A lone tyrosine stands out among the phenylalanines, histidines and aspartates of this site, which is built mostly from loops. The target is a bacterial metallo-beta-lactamase domain-containing protein, and the design is a 64-residue minibinder.

Target sequence: MLRKLVINPYQSNCYILGCNNTKQGLIIDPGGEPLRIIKVVTQLNLNIRYILLTHFHFDHTSGANEIRNITKAPVWIHKLDAQGLDFKPDGDIADGQIIALGNFNITVIHTPGHSPGGVCFHAPGVVFTGDALFAGSVGRTDFSGGDHNGLIRGIKQKIFPLGDGLRVYPGHGPQSTIGHERTTNPFFR

Starting binder: MSYYAFLSPEEREMFRRMRRELRAARNPAEKREVVREFARQVNSSAAQKEFFEVAKEFGLPPFY

Predicted complex (target, then binder):
Amino acid sequence: MLRKLVINPYQSNCYILGCNNTKQGLIIDPGGEPLRIIKVVTQLNLNIRYILLTHFHFDHTSGANEIRNITKAPVWIHKLDAQGLDFKPDGDIADGQIIALGNFNITVIHTPGHSPGGVCFHAPGVVFTGDALFAGSVGRTDFSGGDHNGLIRGIKQKIFPLGDGLRVYPGHGPQSTIGHERTTNPFFR
Amino acid sequence: MSYYAFLSPEEREMFRRMRRELRAARNPAEKREVVREFARQVNSSAAQKEFFEVAKEFGLPPFY
Repeated sequence: MLRKLVINPYQSNCYILGCNNTKQGLIIDPGGEPLRIIKVVTQLNLNIRYILLTHFHFDHTSGANEIRNITKAPVWIHKLDAQGLDFKPDGDIADGQIIALGNFNITVIHTPGHSPGGVCFHAPGVVFTGDALFAGSVGRTDFSGGDHNGLIRGIKQKIFPLGDGLRVYPGHGPQSTIGHERTTNPFFR
Repeated sequence: MSYYAFLSPEEREMFRRMRRELRAARNPAEKREVVREFARQVNSSAAQKEFFEVAKEFGLPPFY
């Protein structure tokens, strides 16, 4: 099961992903509104196993510490982004790491350029791209440690090969597919 | 909630300087150049939030 919450005030996307059979769940980018997120977790009857951060920016992370305190689930982020957080994460994640969630796996894909430790999470049928790839755009690359050409290469080399039918769930804005972005996104045409 | 309290003294001085340079800028192109220059110094959640607030204060679009 998958739920998207658009988090105010910056309109970032929080995702709640669960295994229907085991009721094990995870939260991606709890960027605020922690009590609203917890209400949805409770309504879905999920046992939260992980809080996963695509990168360190405030609008993706500001609810994470409170949700950790409520759920007792660990907060994980790529090591290159860990020092940007206002709290200490419980551990780091790395390119190629596999995270089990009940009956399926999530694979971590390091896609630096928006931030040094930006990652995507690949699950069956979907990819959560944080602020690497948006519908019709890519993340800004002018903050410290940004790298536009590296971001573009990483998306082409690591994300597009996942398959044209794969659904893209970005850190902001509407969902799309890899095939749509590969053929129409101005940064890749 | 104010994330200003999480800014280091160095970060606070950086944003004071950014505001001074934005006030001195004469046109939108100069303001955009100031923003671009200071963006390179943003490396924490607190700084990223304050950077968005300063840009908004001077009528510049937010970006992700």

All structures and binding effects here are model predictions, not experimental findings. Each mutant is made from the incumbent, the best design so far.

## Mutant 1: S44T

Problem: What does S44T do in the loop before the binder's third helix?

Solution: The modelled interaction gets stronger, and this mutant becomes the incumbent. The starting design cannot be placed reliably on the target, whereas T44 now brushes target F56 and G84. Such light contact explains little, but threonine's branched side chain may steady the loop.

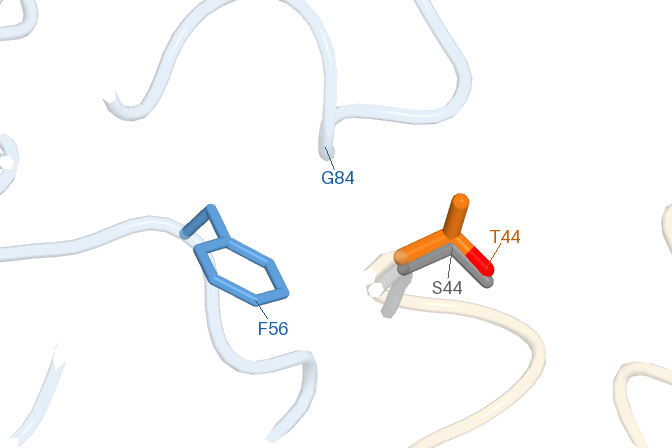
S44T beside target F56 and G84, with the old side chain gray, the new one orange and target residues blue. Only one of the repeated predictions is pictured each time, with dashes for its possible hydrogen bonds; some don't hold up in repeat predictions, and the text doesn't count them.

## Mutant 2: F52E

Problem: How does F52E, in the binder's third helix, fare?

Solution: Predicted affinity decreases, so phenylalanine stays. Binder F52 rests against target Y10 and F143, and with glutamate there is no reliable pose. A charged group probably makes a poor substitute for a nonpolar ring among aromatic neighbors.

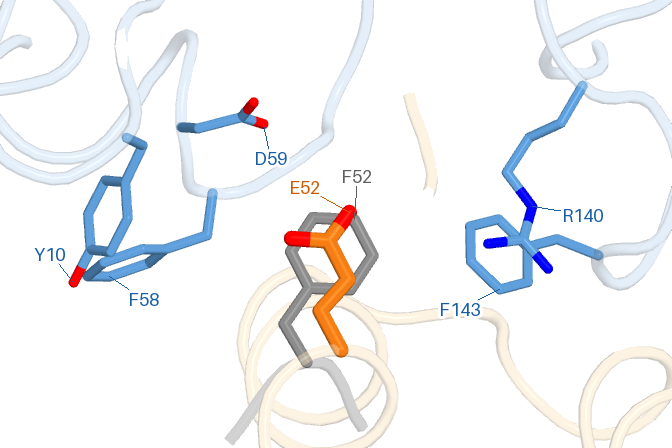
F52E with target Y10, F58, D59, R140 and F143.

## Mutant 3: F51Y

Problem: What follows when F51Y adds a hydroxyl to the neighboring binder ring?

Solution: The mutant ranks lower and is set aside. Binder F51 lies against target F143, but the tyrosine version has no dependable placement. The hydroxyl may crowd the interface or lack a hydrogen-bond partner.

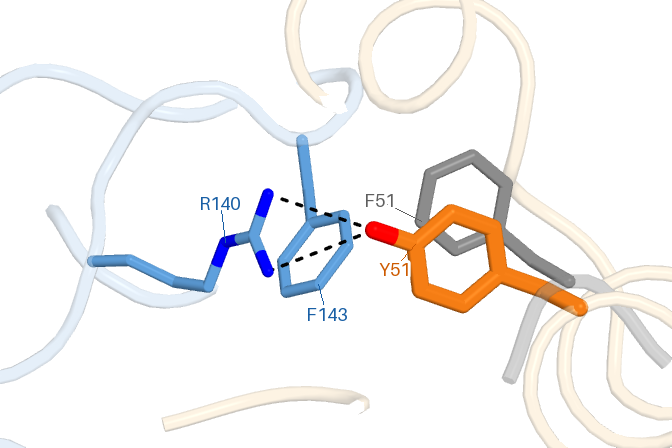
F51Y with target R140 and F143.

## Mutant 4: Y64F

Problem: Y64F removes a hydroxyl from the binder's last residue. What is the effect?

Solution: Predicted affinity holds about level, and the incumbent stays. Phenylalanine keeps tyrosine's packing against target F134 and H172 but loses the hydrogen bond to the backbone of target Y10. Backbone hydrogen bonds from binder positions 63 and 64 to target R140 also disappear, so these polar links seem dispensable here.

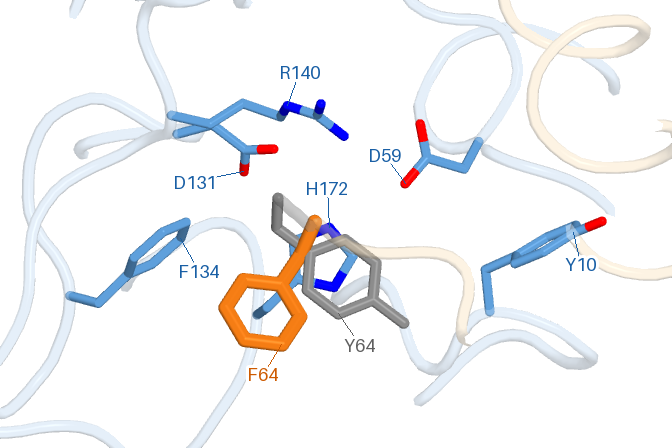
Y64F with target residues including Y10, F134, R140 and H172.

## Mutant 5: S45A

Problem: What does S45A do at the start of the binder's third helix?

Solution: The edit is computed to be roughly neutral and is not kept. Alanine gives up serine's hydrogen bond to the backbone of target F58. It still touches that residue, keeps the backbone bond with target G84 and adds packing against target F56, which may offset the loss.

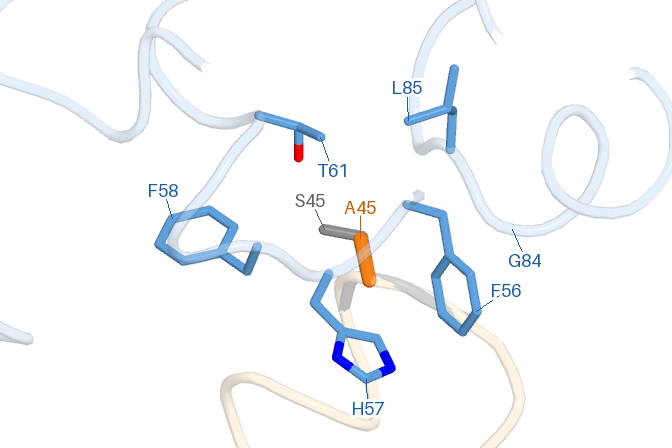
S45A with target residues including F56, F58 and G84.

## Mutant 6: Y64I

Problem: How does the binder respond when Y64I swaps its terminal ring for a branched chain?

Solution: It ranks about the same, and tyrosine remains. Isoleucine only grazes target R140, giving up the packing against target F134 and H172 and the hydrogen bonds to target Y10 and R140. The terminal residue apparently contributes less than its contacts suggest.

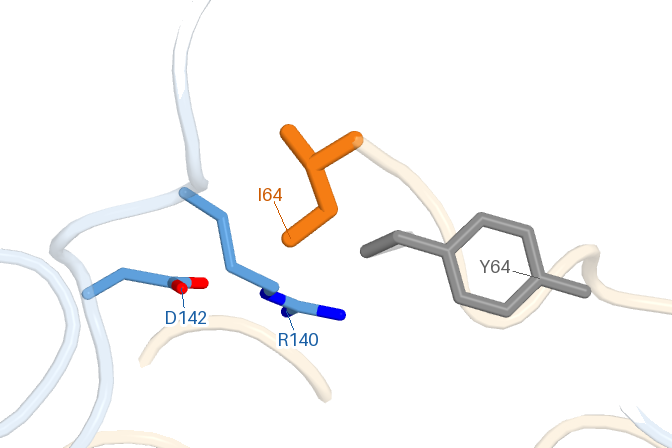
Y64I with target R140 and D142, the old binder overlaid on the new pose.

## Mutant 7: F63L

Problem: What comes of F63L in the binder's tail?

Solution: The modelled interaction is about as strong as before, so the incumbent stands. Leucine, like phenylalanine, lies against target R140 and bonds to it through the binder backbone, suggesting that a ring is unnecessary. Elsewhere, binder S45 switches a hydrogen bond from the backbone of target F58 to that of G84.

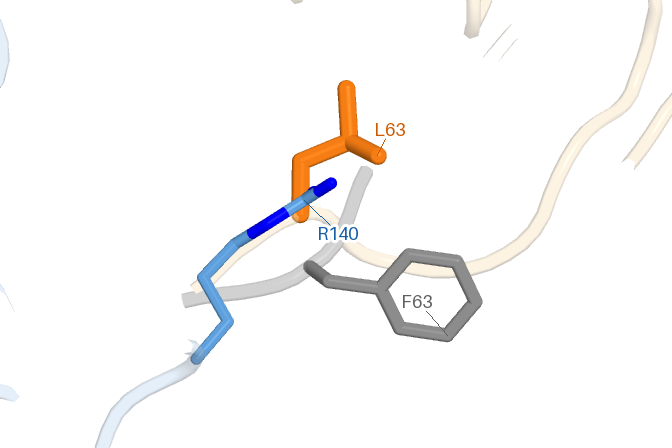
F63L with target R140.

## Mutant 8: V42S

Problem: How does V42S fare in the loop after the binder's second helix?

Solution: Predicted affinity decreases sharply, and valine stays. Binder V42 nestles against target F143 and shares a backbone hydrogen bond with target S144. With serine, the pose becomes uncertain. Serine could make the same backbone bond, so the likelier cause is the loss of valine's nonpolar bulk.

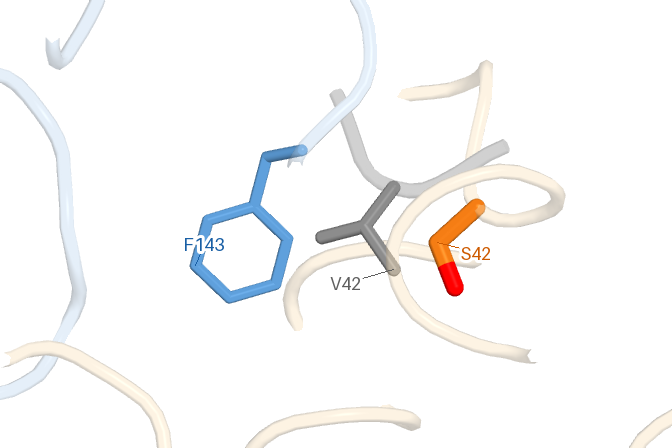
V42S with target F143.

## Mutant 9: F63R

Problem: What happens when F63R puts a positive charge in the binder's tail?

Solution: The edit is predicted to boost binding greatly, and it joins S44T in the incumbent. Arginine keeps the packing and backbone hydrogen bond with target R140 and adds a salt bridge to target D142. That attraction plausibly outweighs the nearby like charge of R140. Binder Y64 also gains packing against target Y10, while binder S45 loses its packing against target F58.

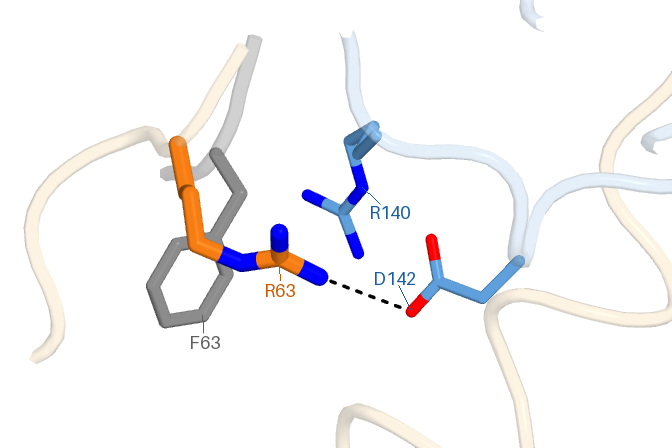
F63R with target R140 and D142.

## Mutant 10: R40K

Problem: What does R40K do in the binder's second helix?

Solution: The ranking hardly moves, and arginine is retained. Either residue forms a backbone-to-backbone hydrogen bond with target D142, a contact that does not call for a particular side chain.

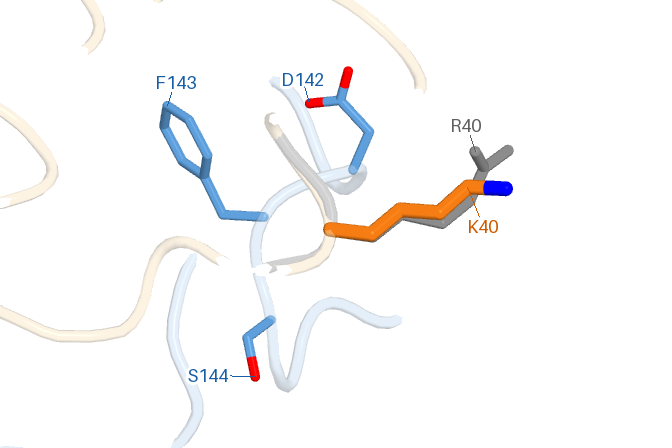
R40K with target D142, F143 and S144.

## Mutant 11: E11Q

Problem: E11Q removes a negative charge from the binder's first helix. What is the result?

Solution: Predicted affinity increases, and the edit is carried forward. Neither residue makes a lasting contact with the target, so contacts do not explain the gain. An effect on overall charge or on the binder's own fold is possible.

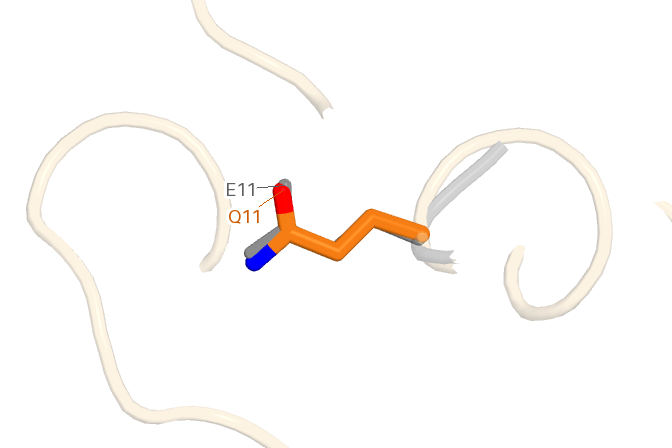
E11Q, with no target residue near enough to draw.

## Mutant 12: S45A

Problem: How does S45A fare now that the incumbent carries R63 and Q11?

Solution: Predicted binding is again essentially unchanged, and serine stays. This time alanine trades packing against target F56 for packing against F58, while losing the hydrogen bond to the F58 backbone. The backbone bond with target G84 persists, and the serine hydroxyl looks optional.

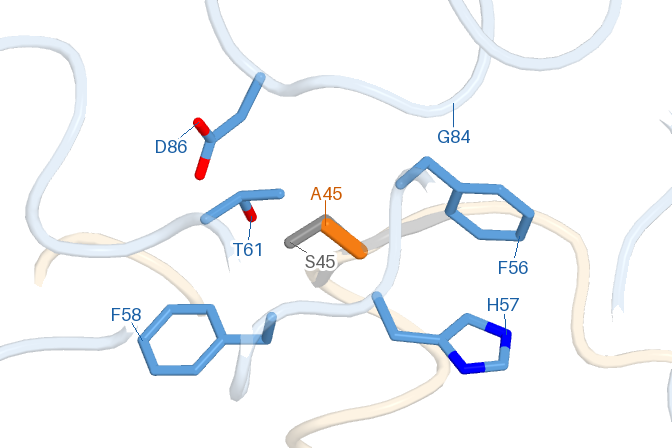
S45A with target residues including F56, F58, G84 and D86.

## Mutant 13: S45Q

Problem: What does the longer side chain of S45Q do at the same position?

Solution: The modelled interaction gets weaker, so the edit is dropped. Glutamine lies against target F58, L85 and D86 and hydrogen-bonds to target T61 and the D86 backbone. Serine's contacts with target F56 and the F58 backbone go, and binder Y3 loses its packing against F58. Since alanine is tolerated, the extra bulk may be disturbing the fit despite the new bonds.

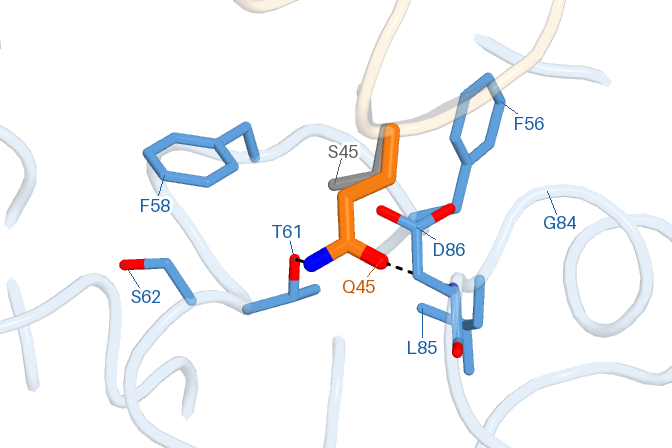
S45Q with target residues including F58, T61, L85 and D86.

## Mutant 14: K49A

Problem: What follows when K49A shortens a side chain in the binder's third helix?

Solution: The mutant ranks about level with the incumbent, which stays. Lysine touches target Y10 and F58 and hydrogen-bonds to Y10, whereas alanine retains only the F58 contact. Either the Y10 contacts add little, or alanine's preference for helices compensates.

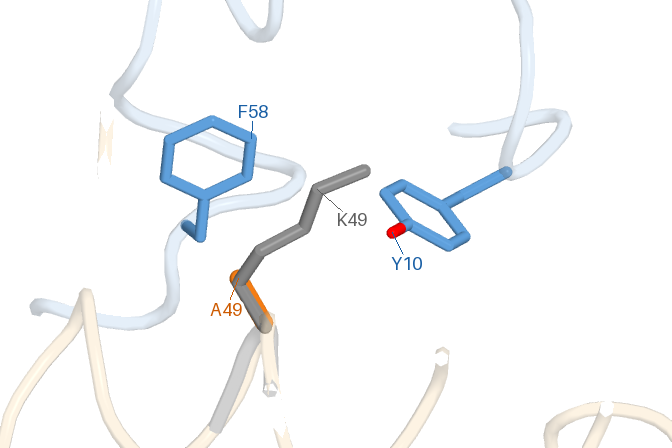
K49A with target Y10 and F58.

## Mutant 15: Y64F

Problem: What does Y64F do with arginine now beside it in the binder?

Solution: It is again computed to be about neutral and is not adopted. Phenylalanine preserves the packing against target Y10, F134 and H172 and the backbone bond with target R140. Only the hydroxyl's bond to the Y10 backbone is lost, apparently at little cost.

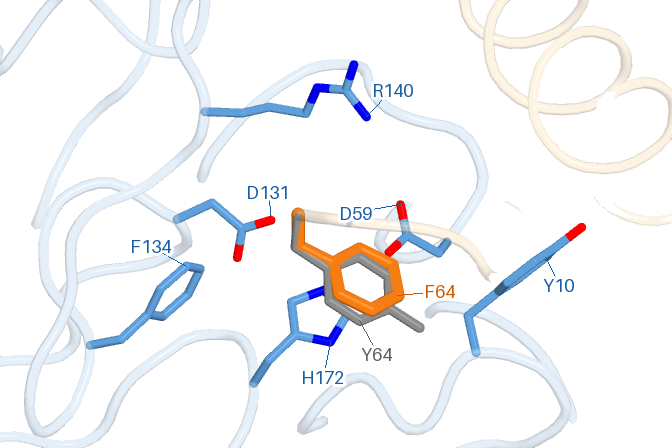
Y64F with target residues including Y10, F134, R140 and H172.

## Mutant 16: A46N

Problem: How does A46N fare early in the binder's third helix?

Solution: The edit is computed to be unfavorable, so alanine remains. Asparagine presses against target D86, which alanine only skims, while binder F6 loses its own contact with D86. The new side chain may displace F6 or suit the helix less well.

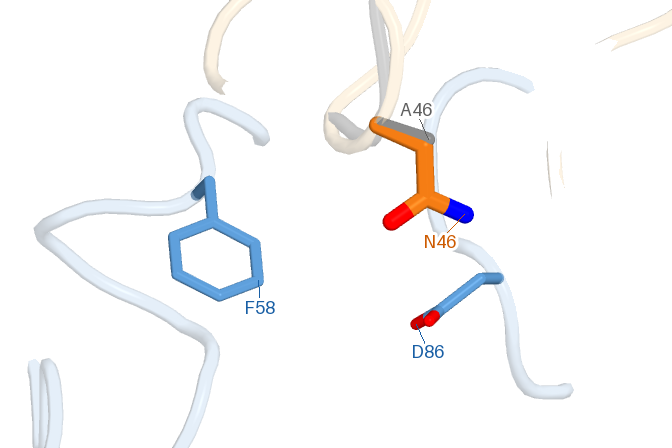
A46N with target F58 and D86.

## Mutant 17: K49N

Problem: What happens when K49N places a short amide in the binder's third helix?

Solution: The modelled interaction gets much weaker, and lysine is kept. Asparagine retains contact with target F58 and loses target Y10, just as alanine does without penalty, so the lost contacts cannot explain the drop alone. Asparagine's low helix propensity or an unsatisfied amide may be responsible.

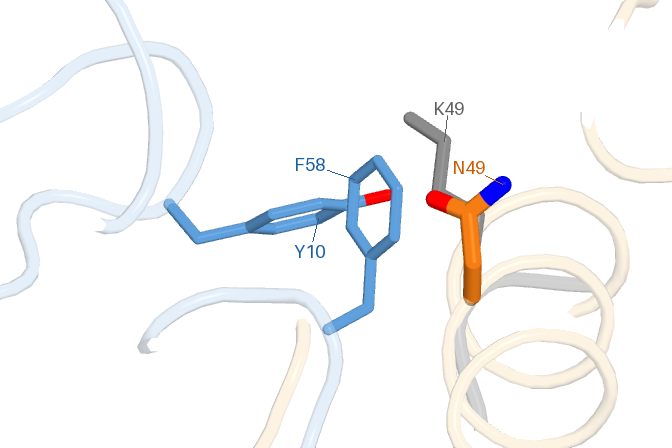
K49N with target Y10 and F58.

## Mutant 18: E53W

Problem: What does E53W do farther along the same binder helix?

Solution: It is predicted to diminish binding greatly and is discarded. Glutamate hydrogen-bonds to target Y10, while tryptophan finds no stable target partner. Binder K49 also loses its hold on Y10, and binder S45 shifts its hydrogen bonding from the backbone of target F58 to those of F56 and G84. The bulky ring may unsettle how the helix sits.

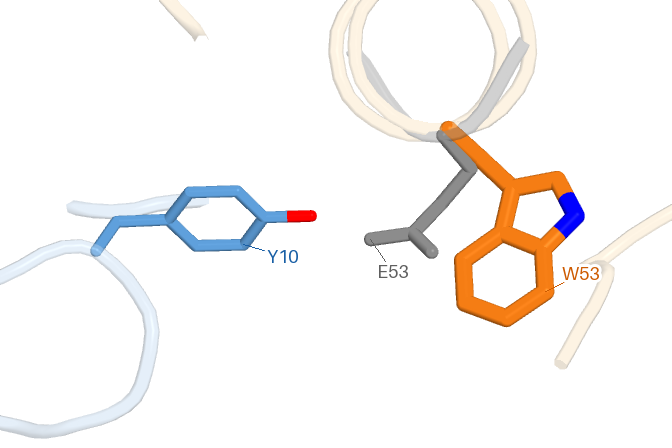
E53W with target Y10.

## The resulting design

The best design overall is E11Q+S44T+F63R. It ranks far higher than the start, and its interface is predicted with confidence.

Final binder: MSYYAFLSPEQREMFRRMRRELRAARNPAEKREVVREFARQVNTSAAQKEFFEVAKEFGLPPRY

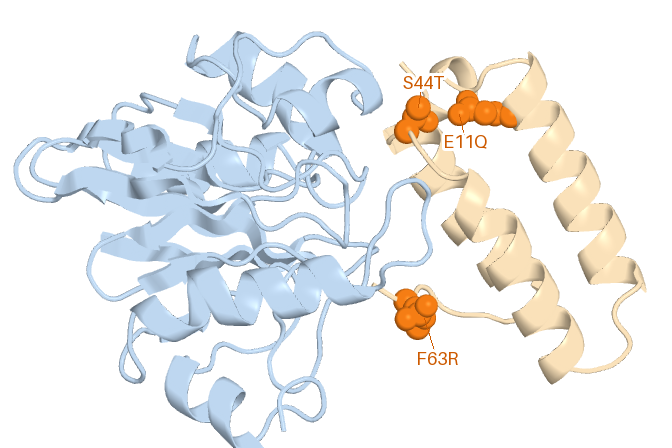
The whole final complex, with the target pale blue, the binder pale orange and side chains that differ from the start as orange spheres.

## What this target wants

The predictions favor nonpolar side chains at binder V42, F51 and F52, set against target F143 and Y10. They also favor arginine at binder position 63, within reach of target D142, threonine at 44 beside target G84, and glutamine over glutamate at 11, away from the interface. Glutamate at 53, bonded to target Y10, is much preferred to tryptophan.

Small residues suit binder positions 45 and 46, near target F58, G84 and D86, and position 49 accepts lysine or alanine. There is also latitude at binder position 40, which takes arginine or lysine, and at 64, where phenylalanine and isoleucine are tolerated.

The predictions argue against added polarity in the nonpolar cluster, glutamine at 45, asparagine at 46 or 49, and a bulky ring at 53. Extra contacts alone do not ensure stronger predicted binding, particularly when existing ones are lost elsewhere.